The target is RNA polymerase sigma-B factor from Glycomyces, possibly a single domain of it.

Target sequence: MLVQHLPVPSTPTRADEFTPLLAQLQGLADGDPRAGLVREEVVIAAVPLLHHIAYRFTGRGLPQDQLLEIAAAALNAAVDRFTQARSGDFLAYAVPRIADELRRRCHTES

Starting nanobody binder, numbered sequentially along the chain: QVQLVESGGGLVQPGGSLRLSCVASGFISSTTIMNWFRQAPGKEREFVAGVYRAVPGTYYADSVKGRFTVSRDDAKNTVYLQMNSLKPEDTGVYYCKRFDFVTLRSLWGQGTQVTVSS

In silico complex, binder last:
């Protein structure tokens, strides 16, 4: 019964999977309809990461679905800020920011 | 206008099985997760299981691993929860929830009652 396995890359997502996607997103002109599709690819690739990060905050006063939603919002904000002025390792940039936002929300809403 | 409708709940004896369905009307994007939650009387709503539209795999709460199976039929916009080896602690209202990771929009169904008792 394979349903007991999470579909986990051995890391939540490898940095090399994000580099071409973020570069692609950074290279698109304002209003290019492809930006939404590339954003979707980034988000889909990051889903296992969001689950792993959000799981660390279970039991701190917020329901599990809200933790995942907060993580998703933080990811989208990290993508926006990263594509504006950043280069390098997206995961190294994004992960601390997602964790910080979850920590902040657990403190203020619990 | 999108709606989620759960069905398949009922009264069952401990050790029994039920299969819940959640039918979505309208467009469901590739960045969507479909989750099952449950709420017992006097308790907070808790995550049970989830499946993504585009991401392979399924996710389960520890309390249901090995007993529950979530699956989907994309042609019917339907998600299923197969519940086996049911226990009285599984009693509650089961809700289907959709969340889109890009638009950040969520939608809840109305719930279906599951009662596990002798």
């Amino acid at each position: 019964m394979l349903v007991q396995h999470l579909p986990v890359p051995s890391t939540p997502t490898r940095a090399d999977e994000f580099t071409p996607l973020l570069a692609q997103l950074q290279g698109l002109a304002d209003g290019d309809p492809r930006a939404g599709l590339v954003r979707e690819e980034v988000v889909i690739a990051a889903v296992p990461l969001l689950h792993h990060i959000a799981y660390r905050f279970t039991g701190r006063g917020l329901p599990q679905d809200q933790l995942l939603e907060i993580a998703a919002a933080a990811l989208n904000a990290a993508v926006d800020r990263f594509t504006q002025a950043r280069s390098g390792d997206f995961l190294a940039y994004a992960v601390p920011r997602i964790a910080d936002e979850l920590r902040r929300r657990c403190h203020t809403e619990s | 206008q999108v709606q989620l409708v759960e069905s398949g709940g009922g009264l069952v004896q401990p050790g029994g099985s039920l299969r819940l369905s959640c039918v979505a009307s309208g467009f469901i994007s590739s960045t969507t997760i479909m989750n099952w939650f449950r709420q017992a009387p006097g308790k907070e709503r808790e995550f049970v299981a989830g499946v993504y539209r585009a991401v392979p795999g399924t996710y389960y709460a520890d309390s249901v691993k090995g007993r529950f199976t979530v699956s989907r039929d994309d042609a019917k916009n339907t998600v299923y929860l197969q519940m086996n080896s049911l226990k009285p602690e599984d009693t509650g209202v089961y809700y289907c929830k959709r969340f889109d990771f890009v638009t950040l929009r969520s939608l809840w169904g109305q719930g279906t009652q599951v009662t596990v008792s002798s």

All structures and binding outcomes here are computed predictions, with no experimental measurement behind them.

## Round 1: S30R

Provided S30R is present, the binder's hold on the target is predicted to tighten. In CDR1, S30 hydrogen-bonds to target E40, whereas R30 forms a salt bridge with target E41 and lies against I44. Arginine probably suits this helix because it combines a positive tip for the glutamate with an aliphatic stem for the isoleucine. This variant becomes the reference, the best design so far.

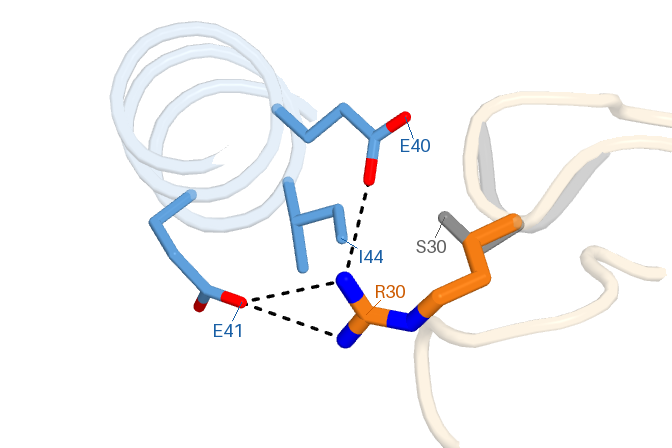
S30R beside target E40, E41 and I44, with the old side chain gray, the new one orange and target residues blue. Only one of the repeated predictions is pictured each time, with dashes for its possible hydrogen bonds; the discussion ignores those that don't recur across predictions.

## Round 2: V55M and F99N

The V55M/F99N variant's predicted binding falls far below that of the reference. In CDR2, V55 touches target I44 and V47, but M55 retains only V47. In CDR3, F99 covers target E69 and A72, while N99 hydrogen-bonds to E69 and loses A72. Binder V102 gains target R39. Reduced nonpolar contact at either edited site may be responsible, and neither edit is kept.

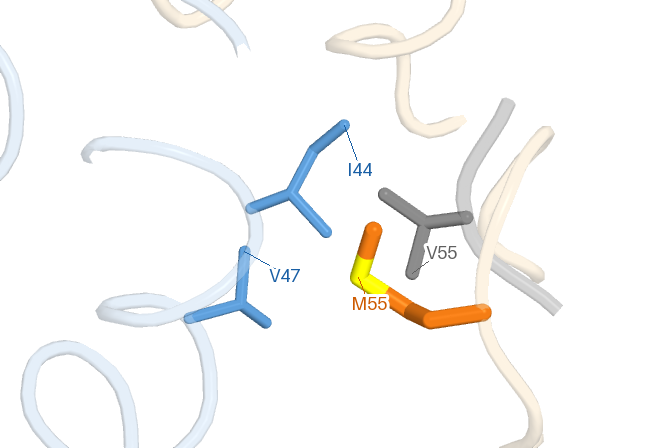
V55M with target I44 and V47.

## Round 3: T31H and V102R

The modelled complex with the T31H/V102R variant is much weaker than the reference complex. CDR1 residue T31 rests on target E40 and I44, whereas H31 finds no lasting partner. In CDR3, R102 exchanges valine's contact with target E40 and V43 for a salt bridge to E40, and binder S106 gains a hydrogen bond to target E69. These polar gains apparently cannot offset the lost packing, and both edits are dropped.

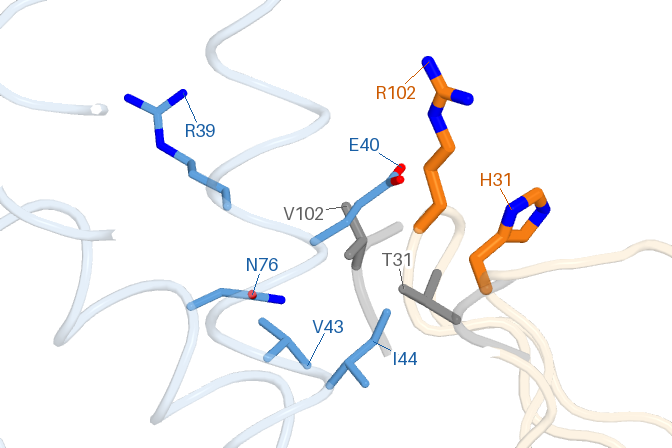
V102R and T31H with target R39, E40, V43, I44 and N76.

## Round 4: Y59F and F99M

The binder with Y59F and F99M is predicted to underperform the reference. In CDR2, Y59 has no stable target contact in the reference, while F59 reaches target H51. M99 keeps target E69 but trades A72 for L68. The binder also shifts on the target. These exchanges do not clearly explain the decline or assign it to either edit, and the reference stands.

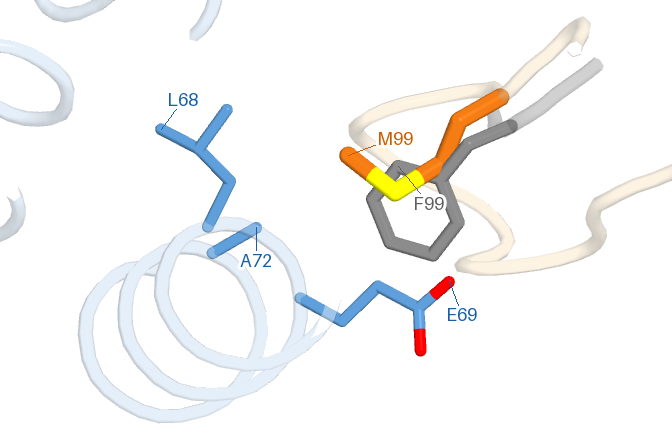
F99M with target L68, E69 and A72.

## Round 5: V102D

With V102D present, the binder's hold is expected to loosen sharply. Valine sits against target E40 and V43, but aspartate keeps neither contact. The binder moves and its F101 loses a backbone hydrogen bond to target N76, although binder K97 gains contact with target D65. A carboxylate is probably repelled by E40 and poorly accommodated beside nonpolar V43. The edit is discarded.

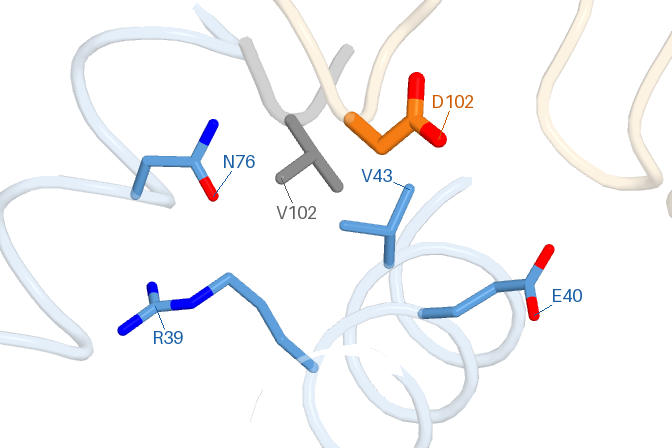
V102D with target R39, E40, V43 and N76.

## Round 6: Y52F

The Y52F variant's computed binding roughly parallels that of the reference. In CDR2, Y52 contacts target V47 and H51 and hydrogen-bonds to the histidine. F52 instead meets target I44 and V47 in a shifted pose, and binder V55 loses V47. The hydroxyl thus seems dispensable when the aromatic ring can find other nonpolar surface. The reference retains tyrosine.

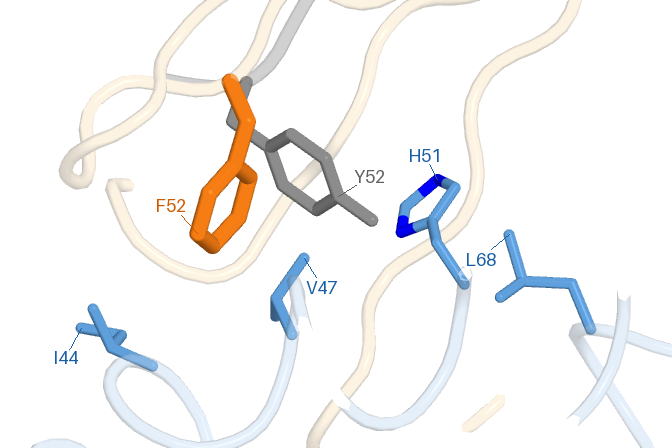
Y52F with target I44, V47, H51 and L68.

## Round 7: I33V and F101L

The complex with the I33V/F101L variant is predicted to be tighter than the reference complex. CDR1 position 33 makes no consistent target contact with either residue. In CDR3, F101 touches target V43, L50, L68 and A72; L101 keeps only V43 among these, along with the backbone hydrogen bond to N76.

The binder resettles, its Y59 gaining target L68, its V102 gaining R39 and its F99 losing A72. Smaller side chains may permit a better overall fit, though neither edit can be credited alone. Both enter the reference.

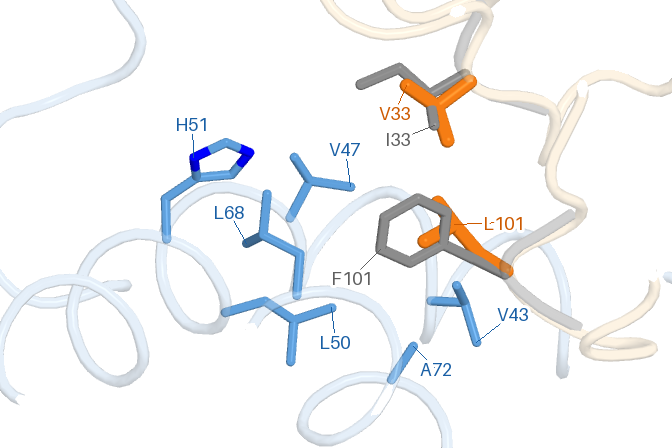
F101L and I33V with target V43, V47, L50, H51, L68 and A72.

## Round 8: F99M and L104K

The binder with F99M and L104K falls short of the reference in predicted affinity. M99 touches target E69, as phenylalanine does. In CDR3, L104 spans target A72 and A73, but K104 reaches only A73. Binder K97 also loses its salt bridge to target E69, and binder V102 loses R39. Lysine may be a poor cover for the alanine patch, although F99M could contribute. Neither edit is retained.

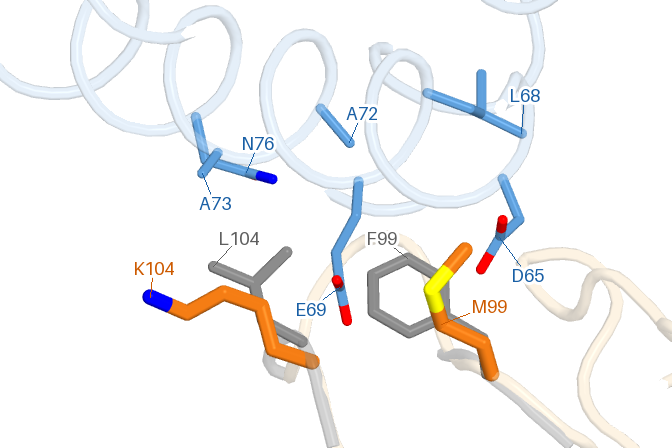
L104K and F99M with target D65, L68, E69, A72, A73 and N76.

## Round 9: L104P

Provided L104P is present, the modelled hold on the target loosens greatly. Proline, like lysine, keeps target A73 and loses A72. Binder Y59 parts from target L68, while binder K65 picks up target Q4. Proline probably lacks leucine's reach across the alanines and may also distort CDR3 by restricting its backbone. Leucine stays.

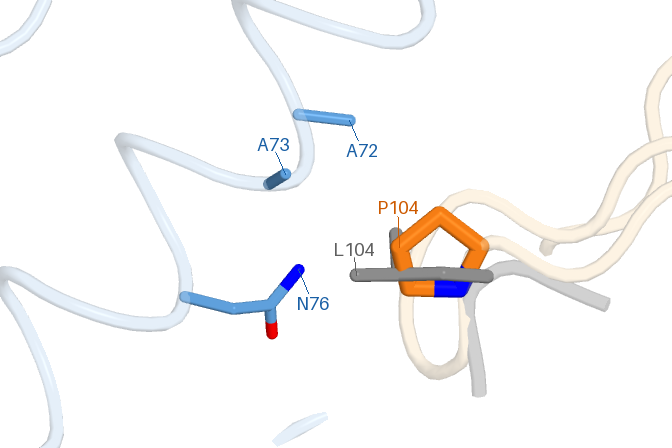
L104P with target A72, A73 and N76.

## Round 10: Y52I

The Y52I variant's binding is predicted to lag far behind that of the reference. Isoleucine retains target V47 but gives up both the packing and the hydrogen bond with H51. As the binder shifts, its Y59 loses target L68 and its F99 regains A72. Since phenylalanine is tolerated here without H51, the loss of the broad aromatic ring is the likelier cause. The edit is not kept.

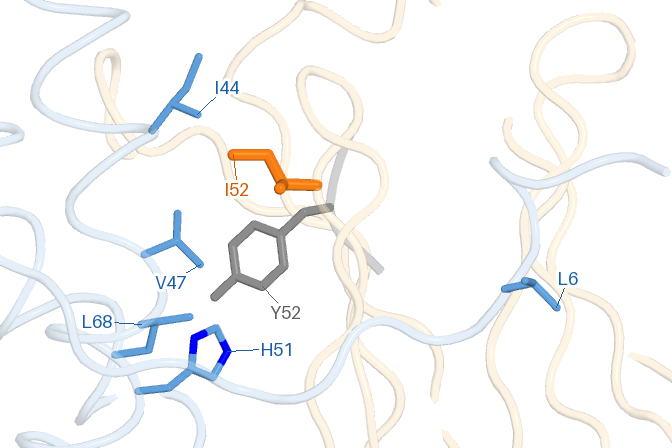
Y52I with target L6, I44, V47, H51 and L68.

## Round 11: Y52S and Y59I

The computed complex with the Y52S/Y59I variant is far weaker than the reference complex. S52 only grazes target V47 and loses H51. Y59 lies against target H51 and L68, whereas I59 keeps just H51, and the binder changes position. Removing both rings plausibly leaves this surface poorly covered, though their shares cannot be separated. Both tyrosines remain.

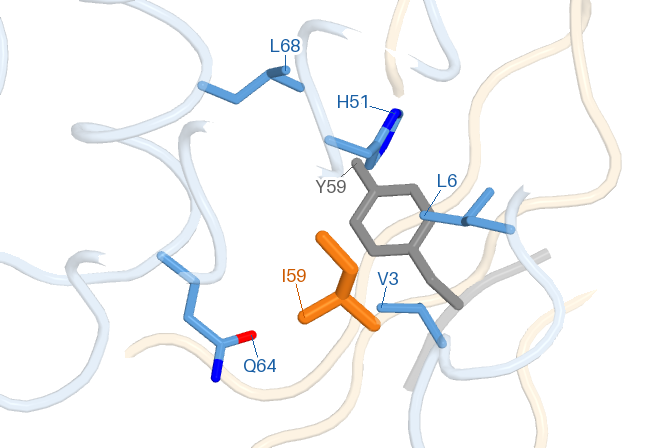
Y59I with target V3, L6, H51, Q64 and L68.

## Round 12: Y52R and F99Y

The binder with Y52R and F99Y is expected to underperform the reference by a wide margin. R52 touches target H51 but loses V47 and the hydrogen bond, and binder Y59 loses target L68. Y99 meets target E69 much as F99 does. The contact changes point toward position 52, where a flexible, charged chain may replace a ring poorly, but F99Y is not excluded. Both are dropped.

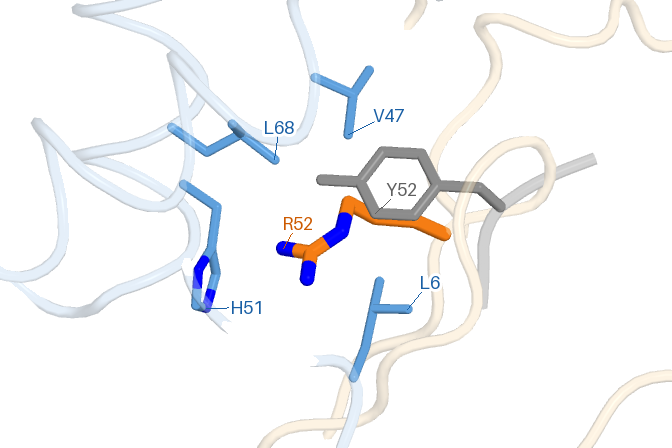
Y52R with target L6, V47, H51 and L68.

## Round 13: T31S and G57L

With T31S and G57L present, the binder's hold is predicted to tighten. Lacking threonine's methyl group, S31 only brushes target E40 and I44. In CDR2, G57 has no persistent target contact, while L57 lies against target H51 alongside binder Y52 and Y59. Added cover for the histidine ring is a plausible source of the gain, although neither edit is tested alone. Both pass into the reference.

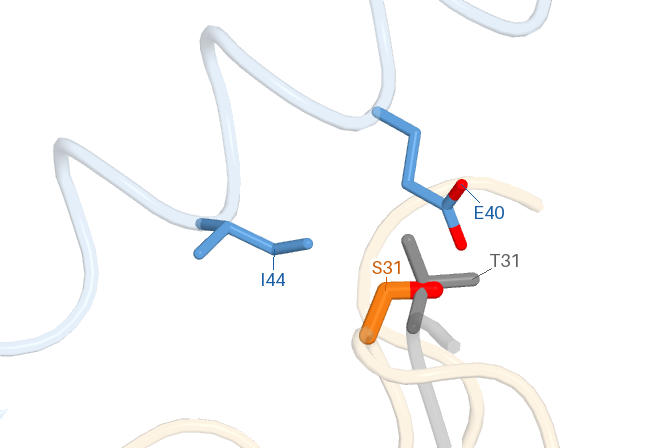
T31S with target E40 and I44.

## Round 14: V33Y and F99N

The V33Y/F99N variant's modelled binding is weaker than that of the reference. V33 now touches target L68; Y33 preserves this, adds D65 and hydrogen-bonds to the target backbone at D65 and E69. N99 leaves target E69 and scarcely reaches D65.

Nearby, binder K97 moves its salt bridge from target E69 to D65, binder F47 moves from D65 to Q64, and binder L101 from L68 to L50. The new hydrogen bonds may not repay this rearrangement or the loss of the F99 ring. Neither edit is adopted.

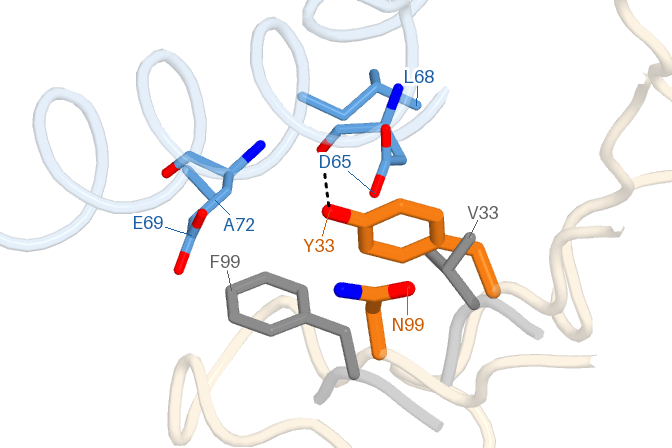
V33Y and F99N with target D65, L68, E69 and A72.

## Round 15: V55L and V102I

The complex with the V55L/V102I variant is predicted to be about as tight as the reference complex. L55 keeps target V47 and adds P48, while I102 preserves valine's contacts with target R39, E40 and V43. Both sites appear to accept a slightly larger branched hydrophobe, with no evident joint benefit. The reference keeps both valines.

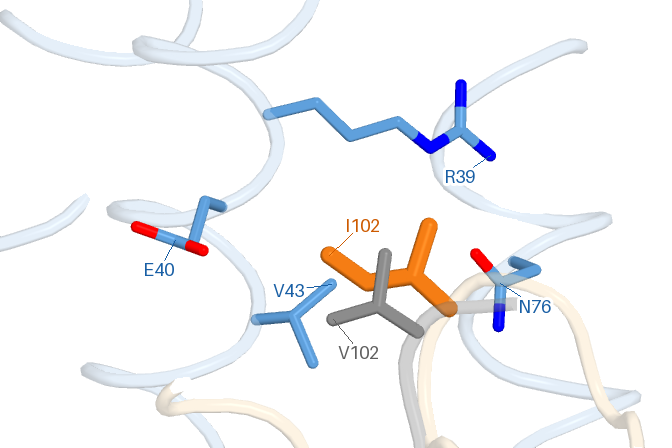
V102I with target R39, E40, V43 and N76.

## Round 16: V55R and F99K

The binder with V55R and F99K trails the reference in computed affinity. R55 extends valine's contact with target V47 to I44 and P48 and hydrogen-bonds to the I44 backbone. K99 stays against target E69 and adds a salt bridge to it.

Binder S31 gains contact with target E40, and binder V102 a backbone hydrogen bond to N76, but binder V33, Y52 and L101 all lose target L68. Uncovering that leucine may outweigh the polar gains. Both edits are set aside.

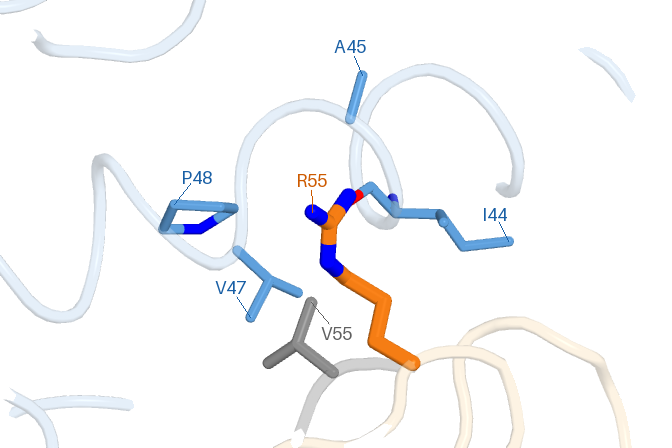
V55R with target I44, A45, V47 and P48.

## Round 17: A54V

Provided A54V is present, the predicted hold on the target stays about the same. In CDR2, A54 only skims target I44 and V47, whereas V54 settles against both. Valine suits this nonpolar surface chemically, and the contacts do not explain why the closer fit brings no clear gain. Alanine is retained.

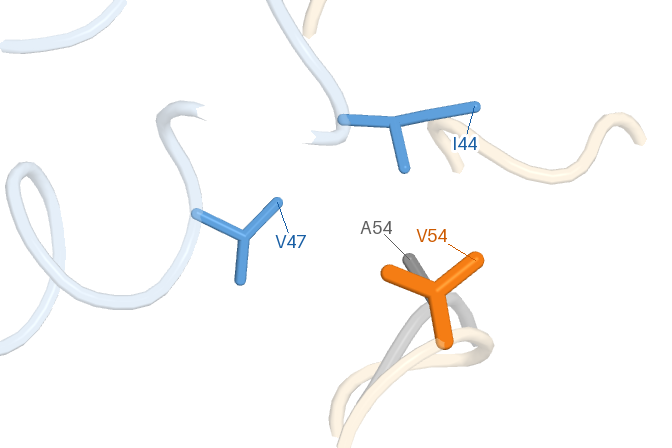
A54V with target I44 and V47.

## Round 18: Y52R and Y59I

The Y52R/Y59I variant's binding is expected to be far weaker than that of the reference. R52 hydrogen-bonds to target H51 but loses tyrosine's packing against V47, H51 and L68. I59 keeps target H51 while losing Q64 and L68. The surviving hydrogen bond apparently cannot make up for the surface the rings cover, and neither edit is carried forward.

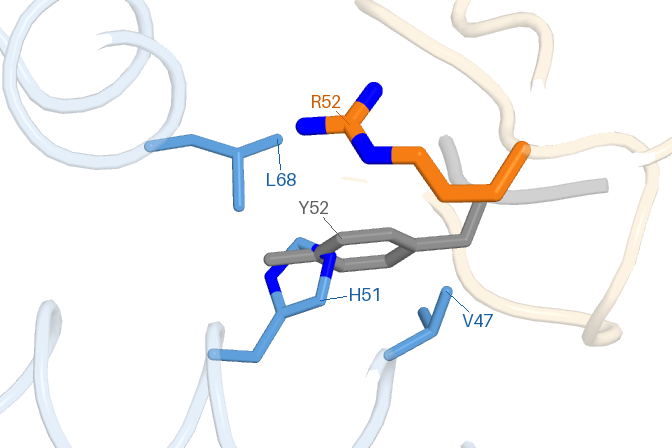
Y52R with target V47, H51 and L68.

## Round 19: N35T

The modelled complex with the N35T variant is about as tight as the reference complex. CDR1 residue N35 makes only glancing contact with target D65, and T35 has no regular partner, while binder Y59 gains D65. Such a marginal contact probably contributes little, and the reference is unchanged.

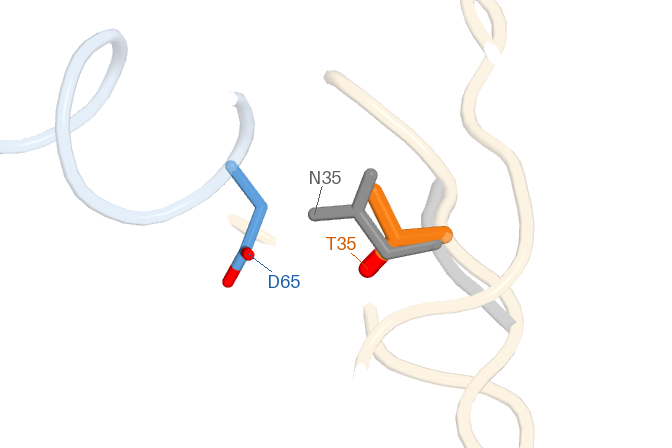
N35T with target D65.

## Final design and target preferences

The best design is the round 13 variant, carrying S30R, T31S, I33V, G57L and F101L. It is predicted to bind far more tightly than the starting binder, and its interface is modelled with confidence.

Final sequence: QVQLVESGGGLVQPGGSLRLSCVASGFISRSTVMNWFRQAPGKEREFVAGVYRAVPLTYYADSVKGRFTVSRDDAKNTVYLQMNSLKPEDTGVYYCKRFDLVTLRSLWGQGTQVTVSS

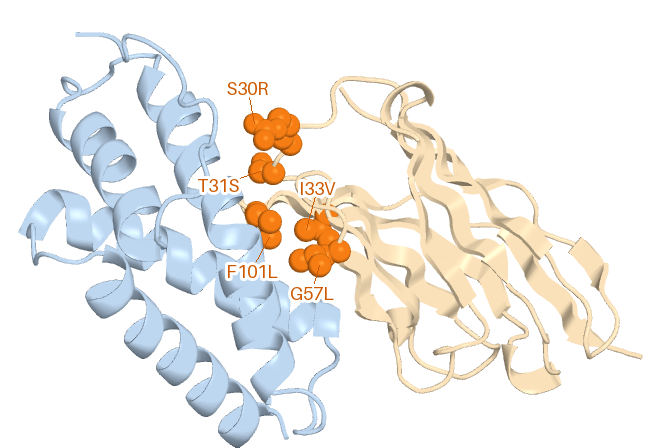
The whole final complex, with the target pale blue, the binder pale orange and side chains that differ from the start as orange spheres.

The predictions favor nonpolar and aromatic cover of target V47, H51 and L68. Binder position 52 needs an aromatic ring, either tyrosine or phenylalanine, and is supported in the best design by V33, V55, L57 and Y59. In CDR3, the favored arrangement places L101 against target L68 and A72 with its backbone bonded to N76, valine or isoleucine at 102 against R39, E40 and V43, and L104 across A72 and A73.

Positive charge is favored at particular sites: binder R30 pairs with target E41, the only improvement traced to a single edit, and binder K97 pairs with E69. Binder framework residues F37 and F47 rest against target D65. F99, beside target E69, is best retained, since every variant replacing it is predicted to be weaker, though each also carries another edit.

The predictions argue most directly against isoleucine at binder position 52, aspartate at 102 and proline at 104. Paired edits also caution against serine or arginine at 52, replacing Y59, and trading nonpolar contacts for new salt bridges or hydrogen bonds.